Interviewer: The target is a plasmid pRiA4b Orf3-like domain-containing protein from candidate phyla bacteria.

Target sequence: MFKGIPLIKQKVTNLDNPGNYKILDVASNLTLYRFARIIVKAFHFDFDHAFGFYNNIDDHYRSTKIFELFSDMPDVEHTPGAQGVKRFFMVSDLYKEDDTFLFLFDYGDGWRFKLEFLDDSEKVYHVPDSYYKIFESHGEDPEQYPNYD

Starting minibinder: GPRPRSPRQQQEERDQFLSLLLSGYKKDLEAEPDDEQLRTVALQVVEDILIDAKLPPGIKKQVAEVIAKLKKYAKNDDERRVVKKLEALLGKQ

In silico complex, binder last:
């Protein structure tokens, strides 16, 4: 039996190529870890690196809201003020005070996506906790690992 | 932008990522086995890992260790049912 879960719709834009963007519906109660996985898979990337969410897109170092996978990991340096993604924060918590976030995936390659809140459902939907839907997909997705032969 | 990586280097980076993630959940579960939300998200993450890729033997061992903790600490039949699902997924790897 699926729970009744409000949905959140957002635009996700590849900042290296802004014509490359998607409109996604996701369950509002996804953890930020699972939200990151959905974004990465939607752009046909393997979910294989650390990531973070930042409310200052132009200069993420000056963000007042920071959610990073590293904050949930033992024995690694934590960014001061960053919160975790694995357990306590959901997609609905992300957009409580901010309509836009930077999603930074793979700190070595620096893949940057802009998240823009569009709407939430007034109705509760009976969907799995992992539910998402790609409503629109625009532009060509980049290759995560281009061939270097 | 992306940097050159061989398939072997890509696999090594994925293995490091998964190993840190799995080690973290194992430690969290050991420290707070009665936390229902922690058990729930750990069950979900282990399932996601098993679905997303074919795992090398070292990572499969770490997954098995986390599943064993989830099985030990399960508080209800729903959790035990998901544990059985995870064991089946691991066996298919």
């Amino acid at each position: 039996m699926f729970k009744g879960i409000p949905l959140i719709k957002q635009k996700v834009t590849n900042l290296d190529n802004p014509g490359n963007y998607k409109i996604l519906d996701v369950a509002s109660n996804l953890t930020l870890y699972r939200f990151a996985r959905i974004i990465v898979k939607a752009f046909h990337f393997d979910f294989d690196h650390a990531f973070g969410f930042y409310n200052n897109i132009d200069d993420h170092y000056r963000s007042t809201k920071i959610f990073e996978l590293f904050s949930d990991m033992p024995d690694v340096e934590h960014t001061p003020g960053a919160q975790g993604v694995k357990r306590f924060f959901m997609v609905s918590d992300l957009y409580k005070e901010d309509d836009t976030f930077l999603f930074l995936f793979d700190y070595g390659d620096g893949w940057r996506f802009k998240l823009e809140f569009l709407d939430d459902s007034e109705k509760v939907y009976h969907v799995p906790d992992s539910y998402y839907k790609i409503f629109e997909s625009h532009g060509e997705d980049p290759e995560q690992y281009p061939n270097y032969d | 932008g992306p940097r050159p990586r061989s398939p072997r280097q890509q696999q090594e980076e994925r293995d490091q990522f998964l190993s840190l993630l799995l080690s973290g959940y194992k430690k969290d579960l050991e420290a707070e086995p009665d936390d229902e939300q922690l058990r729930t998200v750990a069950l979900q993450v282990v399932e996601d890992i098993l679905i997303d890729a074919k795992l090398p033997p070292g990572i499969k061992k770490q997954v098995a260790e986390v599943i064993a903790k989830l099985k030990k600490y399960a508080k209800n039949d729903d959790e035990r049912r998901v544990v059985k699902k995870l064991e089946a997924l691991l066996g298919k790897q």

Every structure and outcome discussed here is computed, and none is measured.

Does swapping in L21Y and D48N on the binder improve its fit to the target?

Designer: No, predicted binding is far worse, so the starting design stays as the incumbent. The binder's L21, in helix 1, rests against target Y33 and M73, while its D48, in helix 2, forms salt bridges with target R34 and R37. The mutant cannot be placed reliably, and this pair alone doesn't show which swap is responsible.

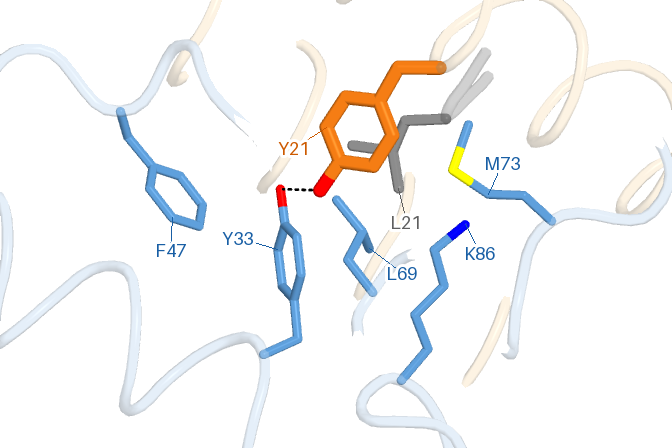
L21Y near target Y33, L69 and M73, with the old side chain gray, the new one orange and target residues blue. In every panel, a dashed line is a polar contact in that particular model; some don't hold up in repeat predictions, and the text doesn't count them.

Interviewer: Does L20M give the target a stronger partner than the incumbent?

Designer: No, an equivalent one is predicted, and the swap isn't kept. Leucine and methionine both offer target M73 a hydrophobic neighbor on helix 1. Binder K27 stops leaning on target P74, at no evident net cost.

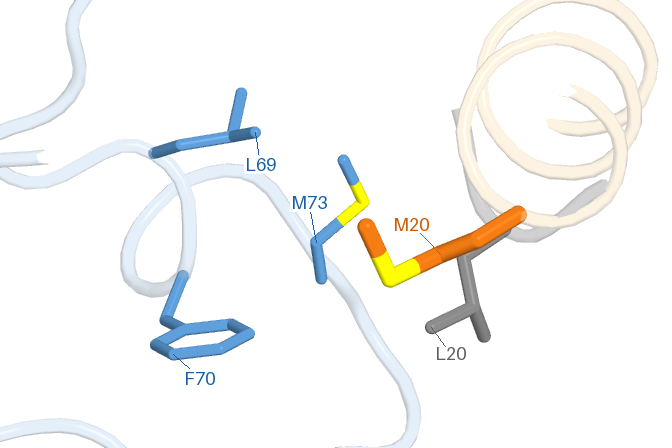
L20M beside target L69, F70 and M73.

Interviewer: Would a mutant with R3Y and F17K bind less well?

Designer: Yes, it is expected to bind far less well, and it has no dependable pose. In the incumbent, R3 in the N-terminal loop makes a backbone hydrogen bond to target D109, and F17 in helix 1 nestles against target D48, H49 and L69. Burying a charge there may be costly, though the two swaps aren't separated.

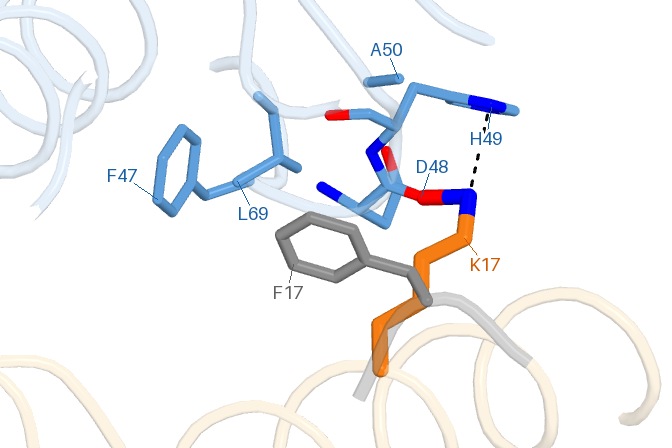
F17K among target D48, H49 and L69.

Interviewer: What does P2R do to affinity?

Designer: It raises predicted affinity, and this mutant becomes the incumbent. The loop proline touches target W111 and P146. Arginine keeps the W111 contact, forms a salt bridge with target D16 and hydrogen-bonds to the backbone of target D109 and G110. Those gains apparently outweigh the loss of binder R3's backbone bond.

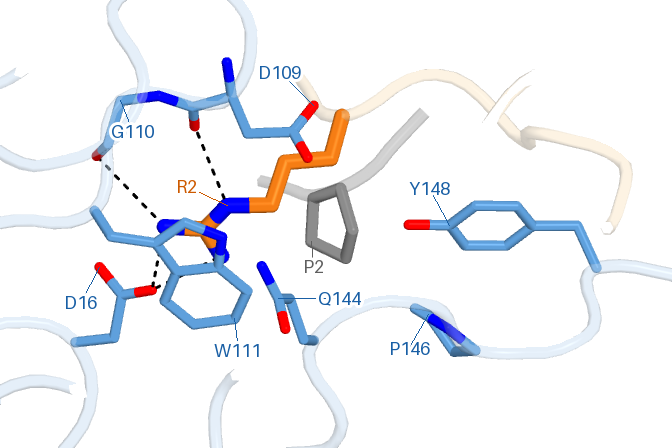
P2R with target D16, D109, G110 and W111.

Interviewer: Tighter or looser binding after D35E and D48T?

Designer: Much looser, as modelled. The binder's loop residue D35 pairs with target R87, which the longer glutamate only grazes. Threonine at 48 still touches target R37 but loses the salt bridges to it and R34, and binder Q44 comes off R34. Either disrupted site could contribute.

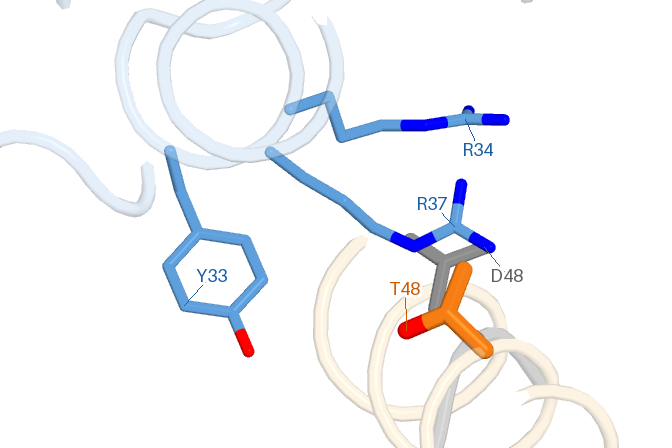
D48T facing target Y33, R34 and R37.

Interviewer: Does Q37E weaken the interaction?

Designer: Yes, the predicted interaction is weaker. Binder Q37, in helix 2, hydrogen-bonds to the backbone of target R87. Glutamate stays against R87 but bonds to the backbone of target F88 instead. Its side chain can't donate a hydrogen bond as glutamine's can, which may explain the shift.

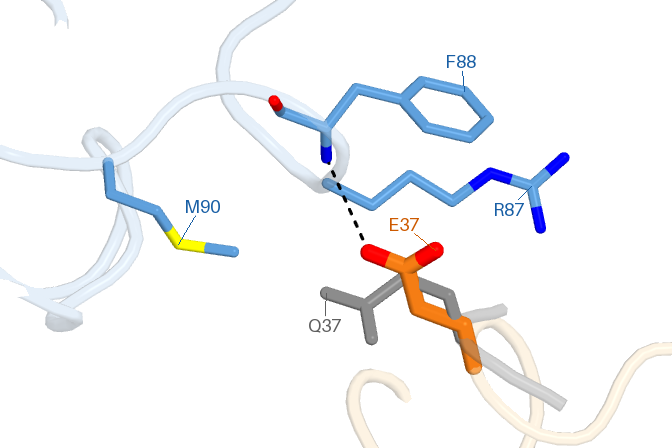
Q37E near target R87, F88 and M90.

Interviewer: Do L21F and E32I improve complementarity?

Designer: No, computed binding worsens sharply. Phenylalanine at 21 keeps target Y33 but trades M73 for L69. In the loop between the binder's helices, isoleucine gives up E32's salt bridge to target R87. Added bulk, lost charge or both could be responsible.

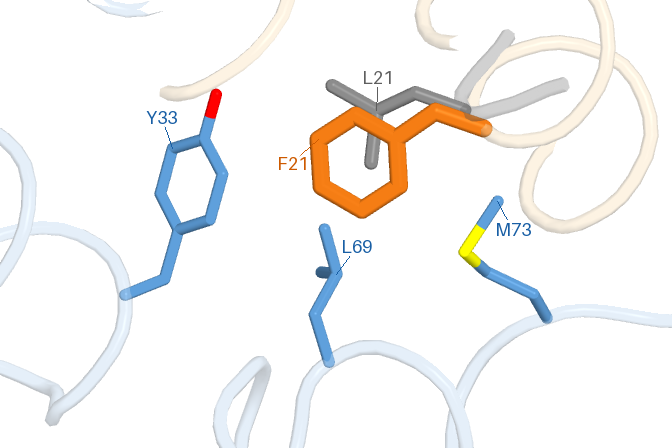
L21F against target Y33, L69 and M73.

Interviewer: Does D48T alone make the binder a stronger partner?

Designer: No, a far weaker one is predicted, so this swap does harm without D35E. Short, neutral threonine touches target R37 but can't pair with the charge on it or R34, which is the likely cause. Binder R5 also loses its bridge to target D106, and binder Q44 its hydrogen bond to target D129.

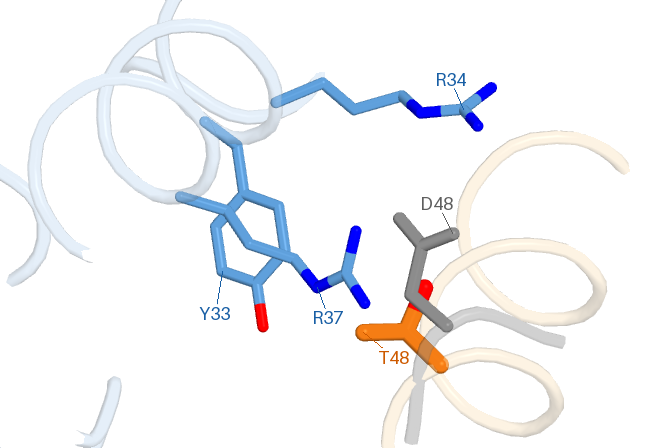
D48T with target Y33, R34 and R37.

Interviewer: Would R3K with K27F bind less well than the incumbent?

Designer: No, about as well by prediction, and neither swap is carried forward. Binder position 3 only brushes the target with either side chain. In helix 1, phenylalanine keeps K27's contact with target P74 and drops its salt bridge to target D75, suggesting that bridge matters little.

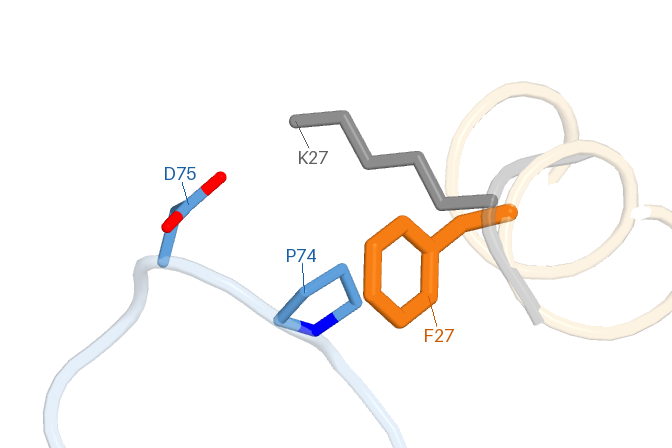
K27F beside target P74 and D75.

Interviewer: What do K27Y and D52E do to affinity?

Designer: They greatly lower the computed affinity. Tyrosine stays on target P74 and loses the D75 bridge, just as phenylalanine does. That casts suspicion on D52E in helix 2, yet glutamate retains the salt bridges to target R37 and K41. The contacts don't explain this drop.

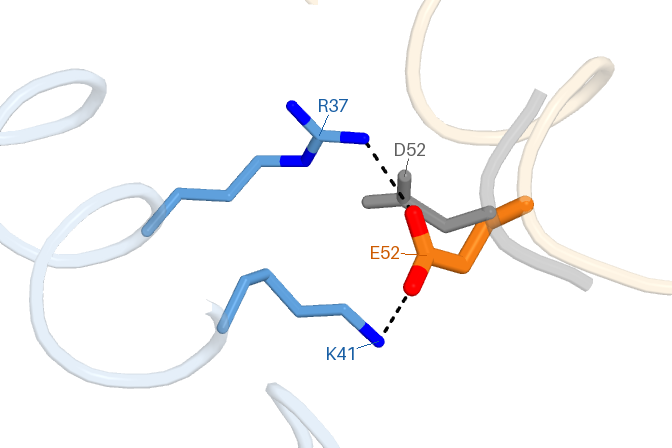
D52E facing target R37 and K41.

Interviewer: Tighter or looser with F17L?

Designer: Looser, according to the prediction. Leucine keeps target H49 and L69 and picks up A50 and M73, but leaves target D48. A flat aromatic ring seems to fill this spot better than a branched hydrophobic side chain.

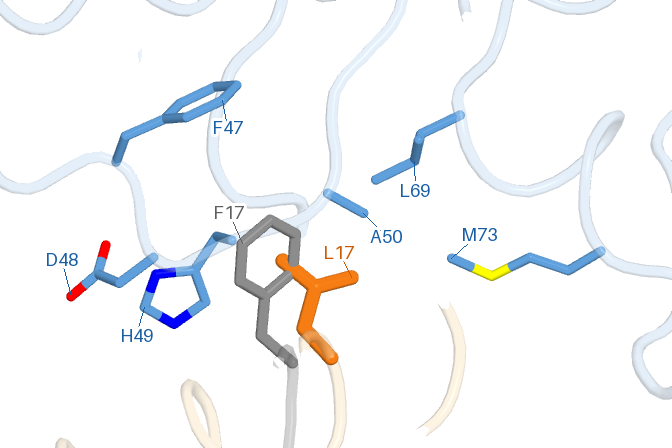
F17L among target D48, H49, A50, L69 and M73.

Interviewer: Do L21K and Y25W weaken the interaction?

Designer: Yes, the modelled interaction is far weaker. Lysine hydrogen-bonds to target Y33 but loses leucine's contact with M73. Tryptophan, a turn along helix 1, lies against target K86 as tyrosine does. Binder E13 also loses its hydrogen bond to target H49. The new charge is a plausible cause, but the pair can't establish that.

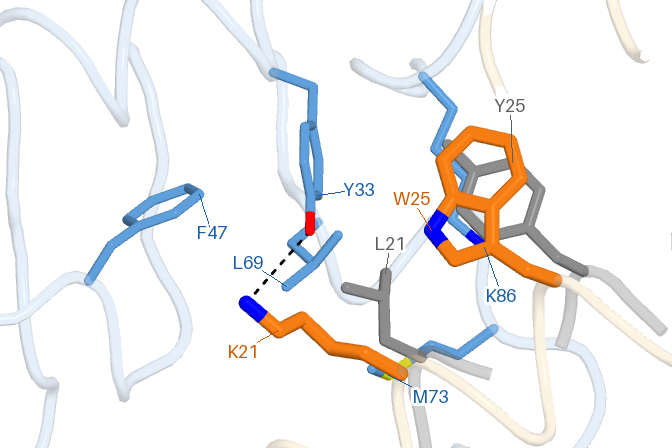
L21K and Y25W near target Y33, M73 and K86.

Interviewer: Does L21K by itself improve the fit?

Designer: No, predicted binding is far worse even without Y25W, and no reliable bound arrangement emerges. Leucine's place between target Y33 and M73 is largely nonpolar, so it probably accommodates a charge poorly.

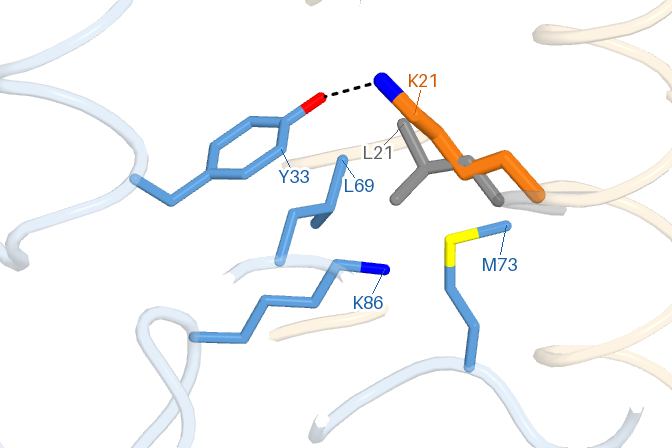
L21K with target Y33, L69, M73 and K86.

Interviewer: Does R5A give the target a stronger partner?

Designer: No, a much weaker one is expected. Alanine in the binder's N-terminal loop still touches target Y145, but arginine's salt bridges to target D106 and D109 are gone. This acidic patch appears to need a long, positively charged side chain.

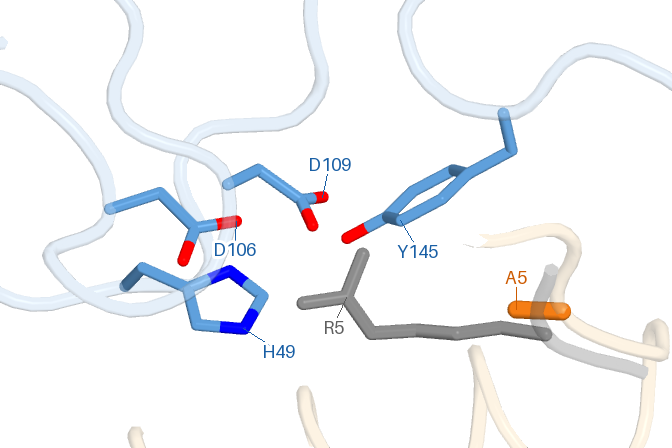
R5A near target D106, D109 and Y145.

Interviewer: Would the F17D mutant bind less well?

Designer: Yes, far less well in the prediction, with no trustworthy placement. Aspartate removes the ring that meets target H49 and L69, and would put a negative charge near the target's own D48. Lost packing and repulsion are both plausible.

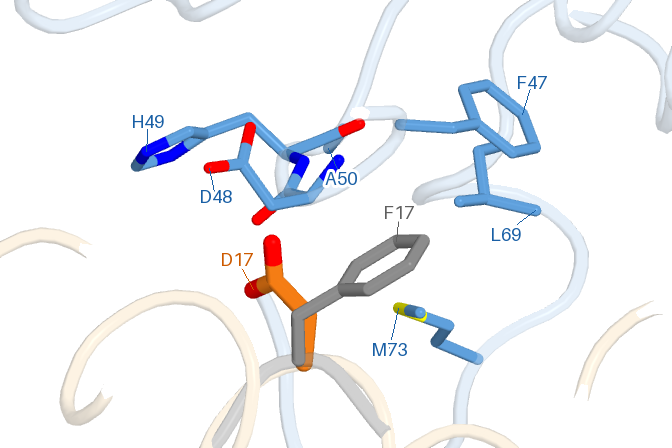
F17D laid onto the earlier design's pose, with target D48, H49 and L69.

Interviewer: What do L20M and G24S together do to affinity?

Designer: They raise predicted affinity, making this mutant the incumbent. G24 in helix 1 hardly reaches the target, whereas serine hydrogen-bonds to target K86 and the backbone of target D72, and sits against M73. Binder position 20 moves from target M73 to F70, and binder L21 also leaves M73. Since L20M alone is neutral in the starting design, serine is the likelier source of the gain, but the two may cooperate.

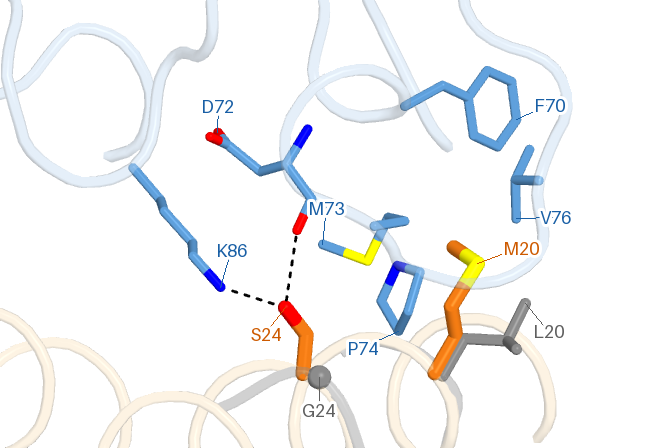
G24S and L20M with target F70, D72, M73 and K86.

Interviewer: Tighter or looser after L21F on this incumbent?

Designer: Much looser, as computed, so leucine stays. Here it rests on target Y33, while phenylalanine also reaches target L69, M73 and K86. Touching more residues need not mean fitting better, and the ring may crowd the site.

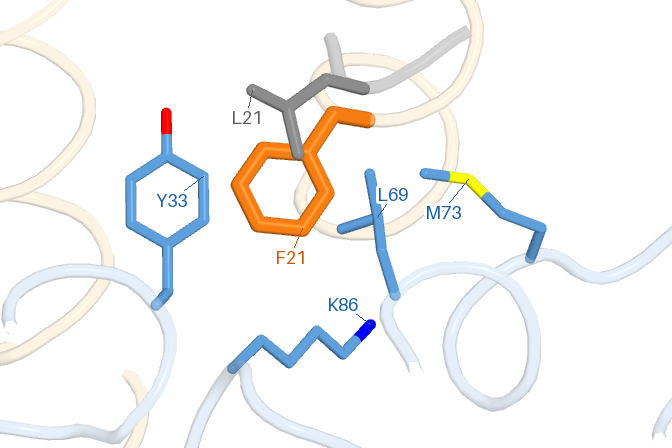
L21F among target Y33, L69, M73 and K86.

Interviewer: Which design comes out best overall?

Designer: The one carrying P2R, L20M and G24S, which is predicted to bind far better than the start, with a confidently modelled interface.

Its sequence: GRRPRSPRQQQEERDQFLSMLLSSYKKDLEAEPDDEQLRTVALQVVEDILIDAKLPPGIKKQVAEVIAKLKKYAKNDDERRVVKKLEALLGKQ

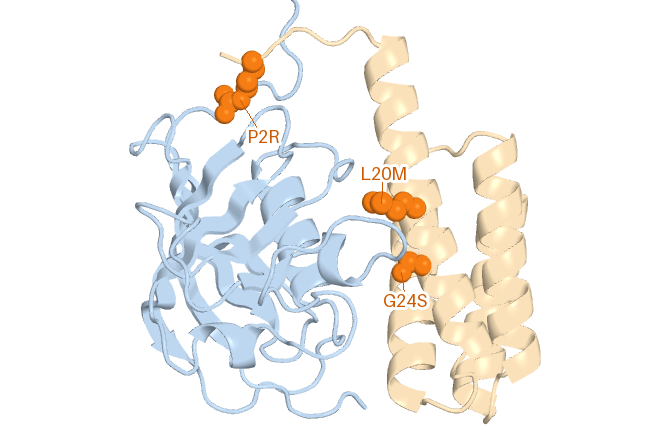
The final complex, with the target pale blue, the binder pale orange and side chains that differ from the start as orange spheres.

Interviewer: What does this target want from a binder?

Designer: The predictions favor a closely fitted hydrophobic center flanked by matched charges. On helix 1, that means phenylalanine at 17 against target H49 and L69, leucine at 21 against target Y33, and a small hydrogen-bonding serine at 24 together with methionine at 20. Binder arginines at 2 and 5 suit the target's acidic D16, D106 and D109, while aspartates at 48 and 52 suit its basic R34, R37 and K41. Around target R87, glutamine is preferred to glutamate at binder position 37, and binder E32 and D35 look worth keeping, although the evidence for those two and for D52 comes only from paired swaps.

Binder positions 3 and 27 appear more tolerant. The predictions argue against a charge or a smaller side chain at 17, a ring or lysine at 21, and removing the charge at 5 or 48.